# Side-chain swaps in a minibinder against a GatB domain protein

The binder covered a mostly helical surface of a transamidase GatB domain protein from Rhodobacterales, where hydrophobic side chains lay among polar and charged ones. The starting design had 63 residues and met this surface with two helices. All structures and outcomes here were computed, and none was tested experimentally.

Target sequence: MGLLSTIRADSLAARKSKSPSSSVLTTLRGELDTKTKSLSPARDLTDAEVLAVVQKFIKSIDETIIHLEKNGSAEALATARAERAALEVYLPKQMTEAELEAFVQAKVAEGANMGQIMQALKAEHGGQYDGKLASQIAKRYLAAA

Starting binder: MTPAQRRALEIEFEAMKIHHEWMIDRLGRVAAETGSPELIAALEALRERYIAEVREFRARLRQ

Here is the predicted structure of the unmutated complex.
Amino acid sequence: MGLLSTIRADSLAARKSKSPSSSVLTTLRGELDTKTKSLSPARDLTDAEVLAVVQKFIKSIDETIIHLEKNGSAEALATARAERAALEVYLPKQMTEAELEAFVQAKVAEGANMGQIMQALKAEHGGQYDGKLASQIAKRYLAAA
Amino acid sequence: MTPAQRRALEIEFEAMKIHHEWMIDRLGRVAAETGSPELIAALEALRERYIAEVREFRARLRQ
């Protein structure tokens, strides 16, 4: 059962329960279905393709939250945060800061430079970490080596 | 471009419109409710981004 099928099921369930996430899941499903129609030859989207759209939605919600934190109603902000949380469940498990530090520390101990650390993170944990935080951690550990 | 490439571009254009209209609708409702000049300015910037993307897609489709 792929990610697209899961999102389709969750969209239906959210609509039946009248969840505050119903609108965002309906829109996400609509965009995914539209992109599926663009494929030649016909196929389903891969999980990676679906994830890219989910991340686009999360980025858009984050931009909106920035404005709502300054100038929005508490209700609008709570709705946007609920929508973000509903989409986060589709992201791969995020590394904690401690896990990220441990990974970087191990690579520095192996003699890796900044480029090698970032390449290894992308290869082994792509999409599971904040790139700015990872770079800051790597700089810290490389300076201490 | 081939007819298949044109159809794919038209579908990507539709997907882009769905996404931006969703964002504009959400921000627009809050801007109308609050009357905040900062939210109105953010909405205007978002609409300008949308218009620019529409123009870009239409230019590509004319080829």
């Amino acid at each position: 059962m792929g990610l697209l099928s899961t999102i389709r099921a969750d969209s239906l369930a959210a609509r039946k329960s009248k969840s505050p996430s119903s609108s965002v899941l309906t829109t996400l499903r609509g965009e995914l279905d539209t992109k599926t129609k663009s494929l030649s030859p016909a196929r389903d989207l891969t999980d990676a393709e679906v994830l890219a759209v989910v991340q686009k939605f999360i980025k858009s919600i984050d931009e909106t939250i920035i404005h709502l934190e300054k100038n929005g109603s508490a209700e609008a902000l709570a709705t946007a945060r609920a929508e973000r949380a509903a989409l986060e469940v589709y992201l791969p498990k995020q590394m904690t800061e401690a896990e990220l530090e441990a990974f970087v520390q191990a690579k520095v101990a192996e003699g890796a430079n900044m480029g090698q650390i970032m390449q290894a993170l992308k290869a082994e944990h792509g999409g599971q970490y904040d790139g700015k935080l990872a770079s800051q951690i790597a700089k810290r550990y490389l300076a201490a080596a | 471009m081939t007819p298949a490439q044109r159809r794919a571009l038209e579908i990507e254009f539709e997907a882009m419109k769905i996404h931006h209209e969703w964002m504009i609708d959400r921000l627009g409702r809050v801007a109308a409710e609050t009357g905040s000049p900062e939210l109105i300015a953010a909405l205007e910037a978002l609409r300008e981004r949308y218009i620019a993307e529409v123009r870009e897609f239409r230019a590509r489709l004319r080829q």

Each mutant was compared with its parent, the best design up to that point. Residues belong to the binder unless marked as the target's.

## 1. W22H, M23F and L27N

In the first helix, W22 lay against target V24, T27, F57 and I61, M23 touched target S60, and L27 had no steady partner. Relative to the parent, the triple swap was predicted to bind worse. It had no reliable pose and was dropped, with no single swap identifiable as the cause.

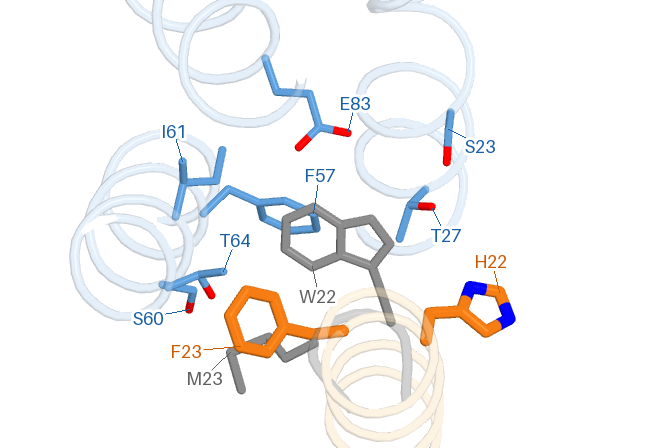
W22H and M23F on the parent's pose near target T27, F57, S60 and I61, with old side chains gray, new ones orange and target residues blue. The close-ups each come from a single predicted structure, whose polar contacts are dashed; the text counts only contacts that most of the models share.

## 2. H19F

H19 hydrogen-bonded to target E31 and S60 and rested on target K56 and F57. With H19F, the modelled complex seemed more loosely bound, and the parent was retained. The binder could not be placed with confidence, perhaps because phenylalanine lacks histidine's hydrogen-bonding nitrogens.

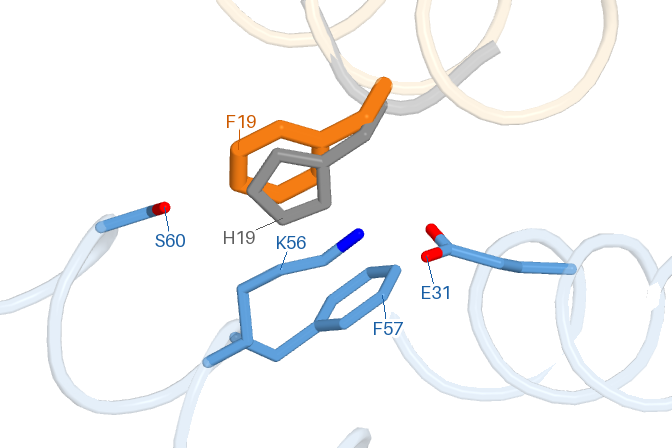
H19F on the parent's pose near target E31, K56, F57 and S60.

## 3. A8S

A8, early in the first helix, only grazed target S38. Put simply, A8S was expected to leave the binder sticking about as tightly as before. Serine made the same glancing contact, suggesting a peripheral position, and was not adopted.

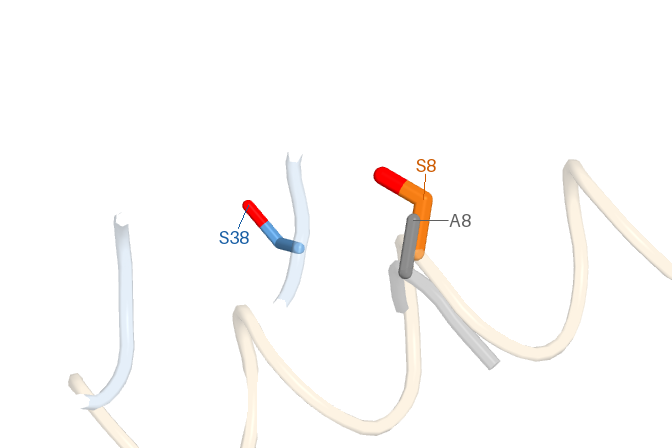
A8S beside target S38.

## 4. M23W, L27I and A42S

M23 touched target S60, L27 lacked a steady contact, and A42 in the second helix lay on target H67. Predicted binding improved with these swaps, giving a new parent.

W23 packed against target S60 and E63 and hydrogen-bonded to target T64 and the backbone of target S60. I27 brushed target T64, S42 added a hydrogen bond to target H67, and L39 reached target L68. The added polar contacts may have helped, but no swap was isolated.

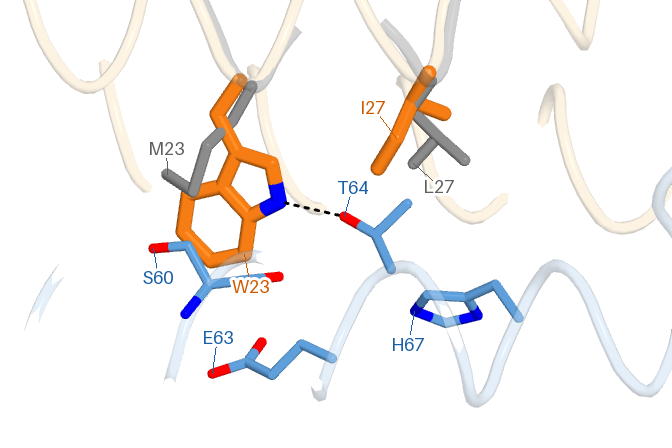
M23W and L27I near target S60, E63, T64 and H67.

## 5. A15L

A15, in the first helix, sat against target T34 and K35. Relative to the parent, A15L was predicted to bind far worse and was discarded. No dependable pose emerged; leucine may have been too bulky for this parent's fit against the target helix.

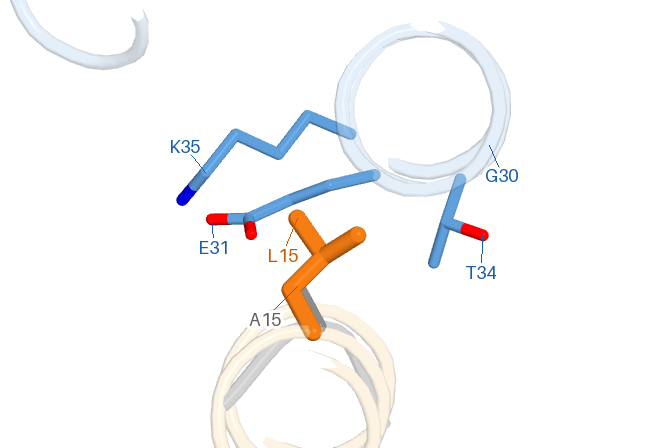
A15L on the parent's pose near target E31, T34 and K35.

## 6. E14D

The neighboring E14 rested on target T34. With E14D, the computed complex seemed less tightly bound, so glutamate stayed. The mutant's placement was uncertain. Aspartate keeps the charge but is shorter and less suited to helices, either of which could have mattered.

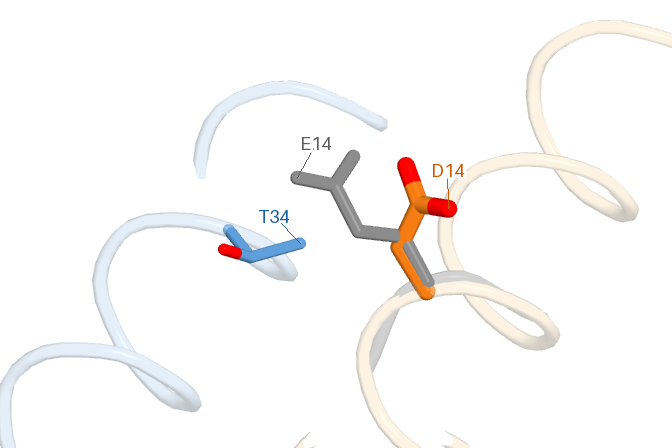
E14D on the parent's pose beside target T34.

## 7. W23K

W23 lay on target S60 and E63, with hydrogen bonds to target S60 and T64. W23K made the binder stick far more tightly in the prediction, and it became the parent.

K23 kept only packing on target S60. I18, H19 and R26 gained packing on target T34, E31 and I61, respectively. H19 lost its hydrogen bond to target S60, while V30 and E38 stopped packing on target A76 and N71. Removing the large indole may have let the helix settle, though the contacts did not explain so large a gain.

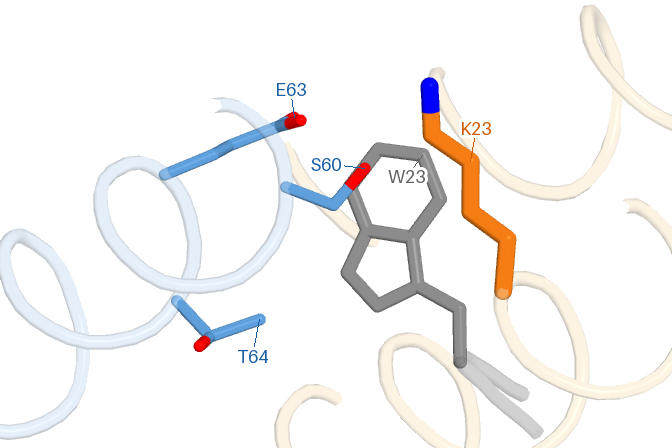
W23K near target S60, E63 and T64.

## 8. W22H

W22 spanned target V24, T27, F57, S60 and I61. Predicted binding worsened sharply with W22H, which was rejected. The pose became unreliable, suggesting that this parent needed the larger ring to cover the hydrophobic patch.

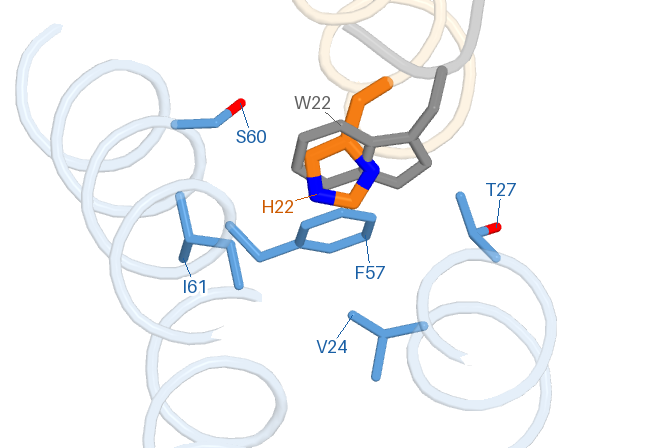
W22H near target V24, T27, F57, S60 and I61.

## 9. A15L, R26K and I27N

A15 contacted target T34 and K35, and I27 skimmed target E63 and T64. R26 packed on target I61 and T64, hydrogen-bonded to the latter and formed a salt bridge with target E83. Relative to the parent, this mutant was predicted to bind much worse and was set aside. It had no trustworthy pose, and the swaps' effects could not be separated.

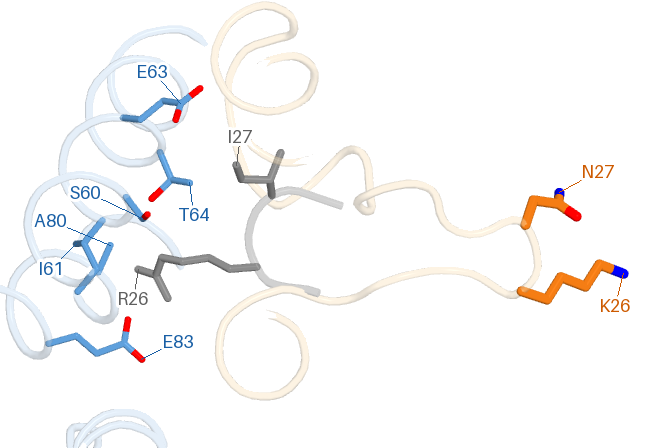
R26K and I27N on the parent's pose near target I61, E63, T64 and E83.

## 10. R26K

R26 linked the first helix to target I61, T64 and E83. With R26K alone, the modelled complex seemed more loosely bound, and arginine was kept.

Lysine preserved the salt bridge and packing on target T64, but lost the hydrogen bond there and the contact with target I61. E33 also left target G72. Charge alone apparently could not replace arginine's reach and broad guanidinium group.

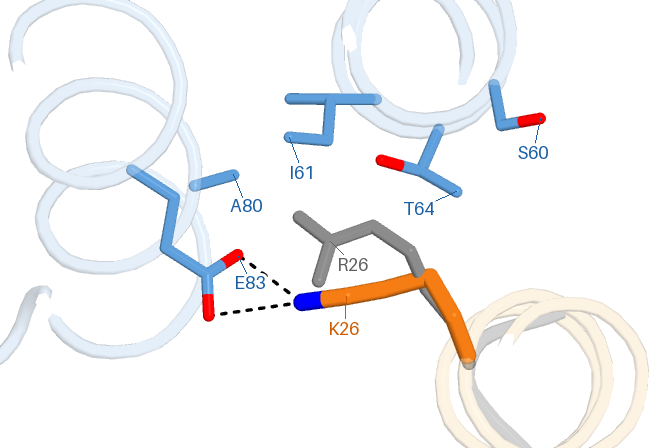
R26K near target I61, T64 and E83.

## 11. A15L, K23F and V30L

A15 lay on target T34 and K35, K23 on target S60, and V30 on target T64 and L68. Together, the swaps were expected to make the binder stick more tightly, and all were carried forward.

The pose shifted. L15 added target E31 to its contacts, F23 packed on target F57, S60 and I61, and L30 kept only target L68. H19 traded its hydrogen bond to target E31 for one to target S60, W22 gained packing and a hydrogen bond with target S23, and I11 left target T34 and K37. The shift plausibly made room for leucine at position 15, although no swap could be credited individually.

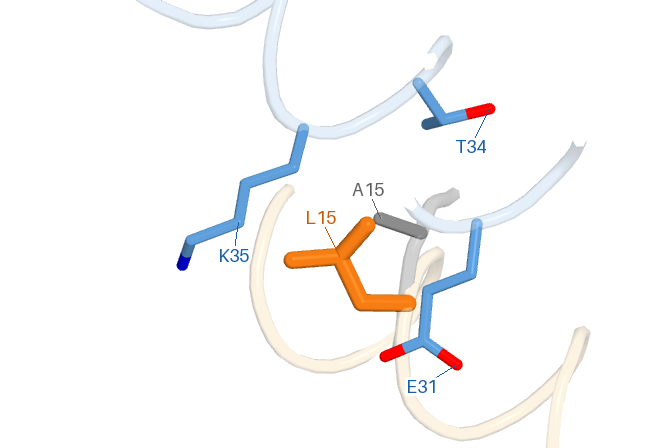
A15L near target E31, T34 and K35.

## 12. L30R

L30, late in the first helix, packed against target L68. Computed binding fell steeply with L30R, and the parent stood. No credible pose was obtained, possibly because a charged side chain suited this hydrophobic contact poorly.

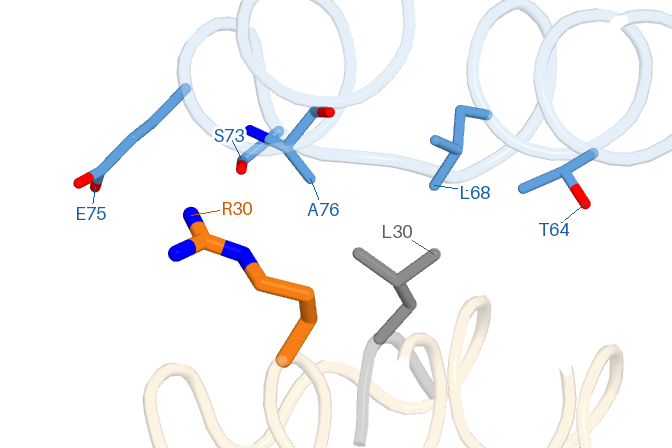
L30R near target T64, L68, E75 and A76.

## 13. E14S, F23I and L46M

E14 barely reached target T34, F23 covered target F57, S60 and I61, and L46 in the second helix touched target E63. Relative to the parent, the combination was predicted to bind far worse and was not kept. Its pose was unresolved. Losing the aromatic ring may have contributed, but the swaps were not tested separately.

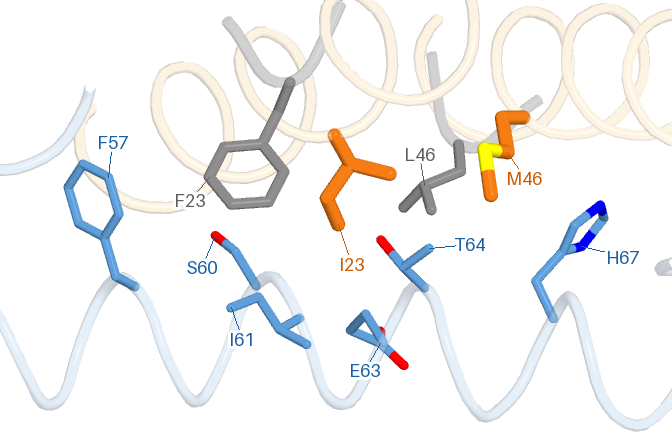
F23I and L46M near target F57, S60, I61 and E63.

## 14. W22H

W22 now packed on target S23, V24 and T27, hydrogen-bonding to target S23 and T27. With W22H, the modelled complex seemed more tightly bound, and this mutant became the parent.

H22 kept those packing partners and the hydrogen bond to target T27, while S42 gained packing on target H67. Unlike in mutant 8, F23 covered target F57 and I61, probably leaving position 22 a more polar site that suited histidine. Mutant 1 had also paired H22 with F23, however, so the other accumulated swaps likely mattered too.

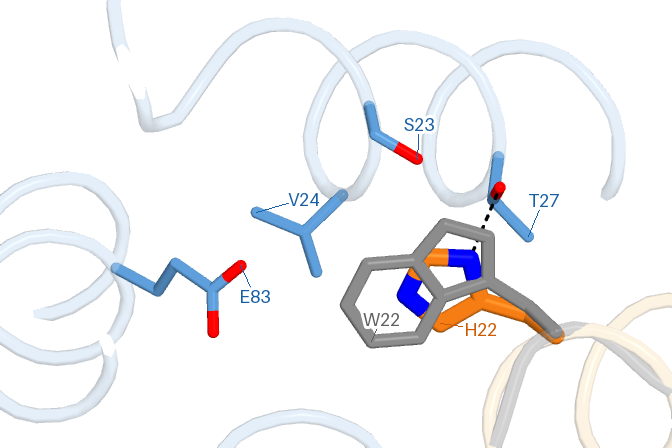
W22H near target S23, V24 and T27.

## 15. S42G

S42 packed against target H67 and hydrogen-bonded to it. In the prediction, S42G made the binder stick far less tightly, so serine remained. The binder had no well-defined placement. Glycine removes the side chain and tends to destabilize helices, and both effects may have counted.

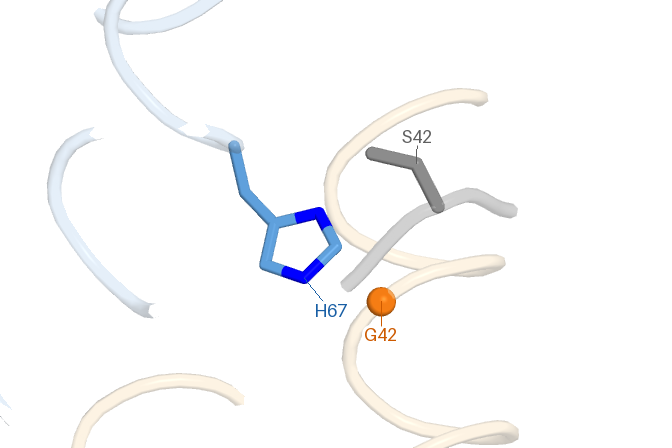
S42G beside target H67.

## 16. E14R, R26K and S42G

E14 had no persistent contact, R26 paired with target E83, and S42 bonded to target H67. Predicted binding worsened greatly, and the swaps were discarded. No reliable pose was found. R26K and S42G had each been unfavorable alone, so little could be inferred about E14R.

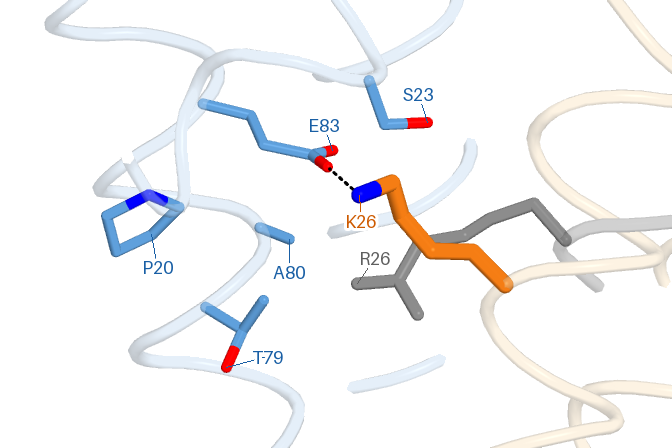
R26K near target S23, T79, A80 and E83.

## 17. I27N

I27 made only faint contact with target T64. Relative to the parent, I27N was predicted to bind far worse and was rejected. The pose was uncertain, and so slight a contact did not explain the loss. Asparagine may instead have weakened the helix or the binder's internal packing.

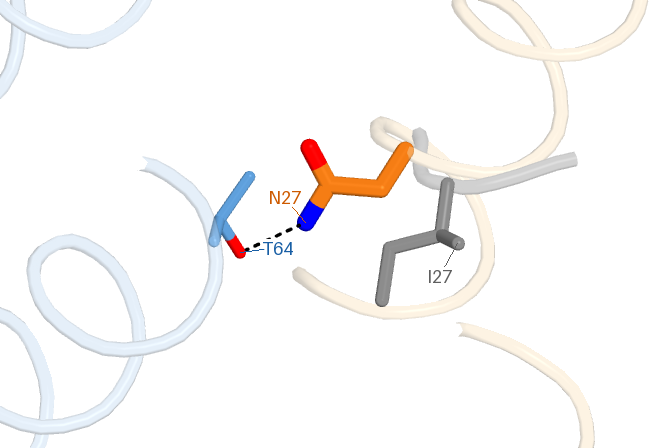
I27N beside target T64.

## The final design and the target's preferences

Mutant 14 was the best overall, carrying A15L, W22H, M23F, L27I, V30L and A42S. It had a confidently modelled interface and was predicted to bind far better than the starting design.

Final binder: MTPAQRRALEIEFELMKIHHEHFIDRIGRLAAETGSPELIASLEALRERYIAEVREFRARLRQ

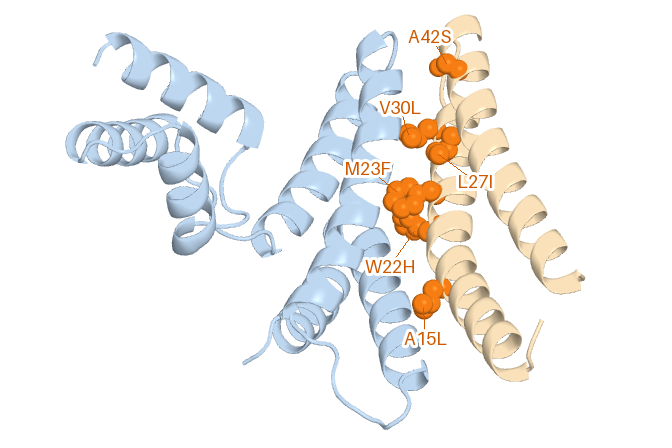
The final complex, with the target pale blue, the binder pale orange and side chains that differ from the start as orange spheres.

The predictions favored hydrophobic packing along the first helix, with L15 and I18 on target E31 and T34, F23 on target F57 and I61, and L30 on target L68. They also favored specific polar partners: histidine at 19 for target S60, histidine at 22 for target T27, arginine at 26 for target E83, and serine at 42 for target H67. In the second helix, L39 and L43 also packed on target H67, E38 bonded to target N71, and R49 and Y50 engaged target E63, although none of these was varied.

The predictions disfavored phenylalanine at 19, lysine at 26, asparagine at 27, arginine at 30, glycine at 42 and, in an early parent, aspartate at 14. At 23, they preferred lysine to bulky tryptophan. Leucine at 15 and histidine at 22 were favored only in the shifted pose, so the preferred side-chain size at these positions depended on how the whole helix sat on the target.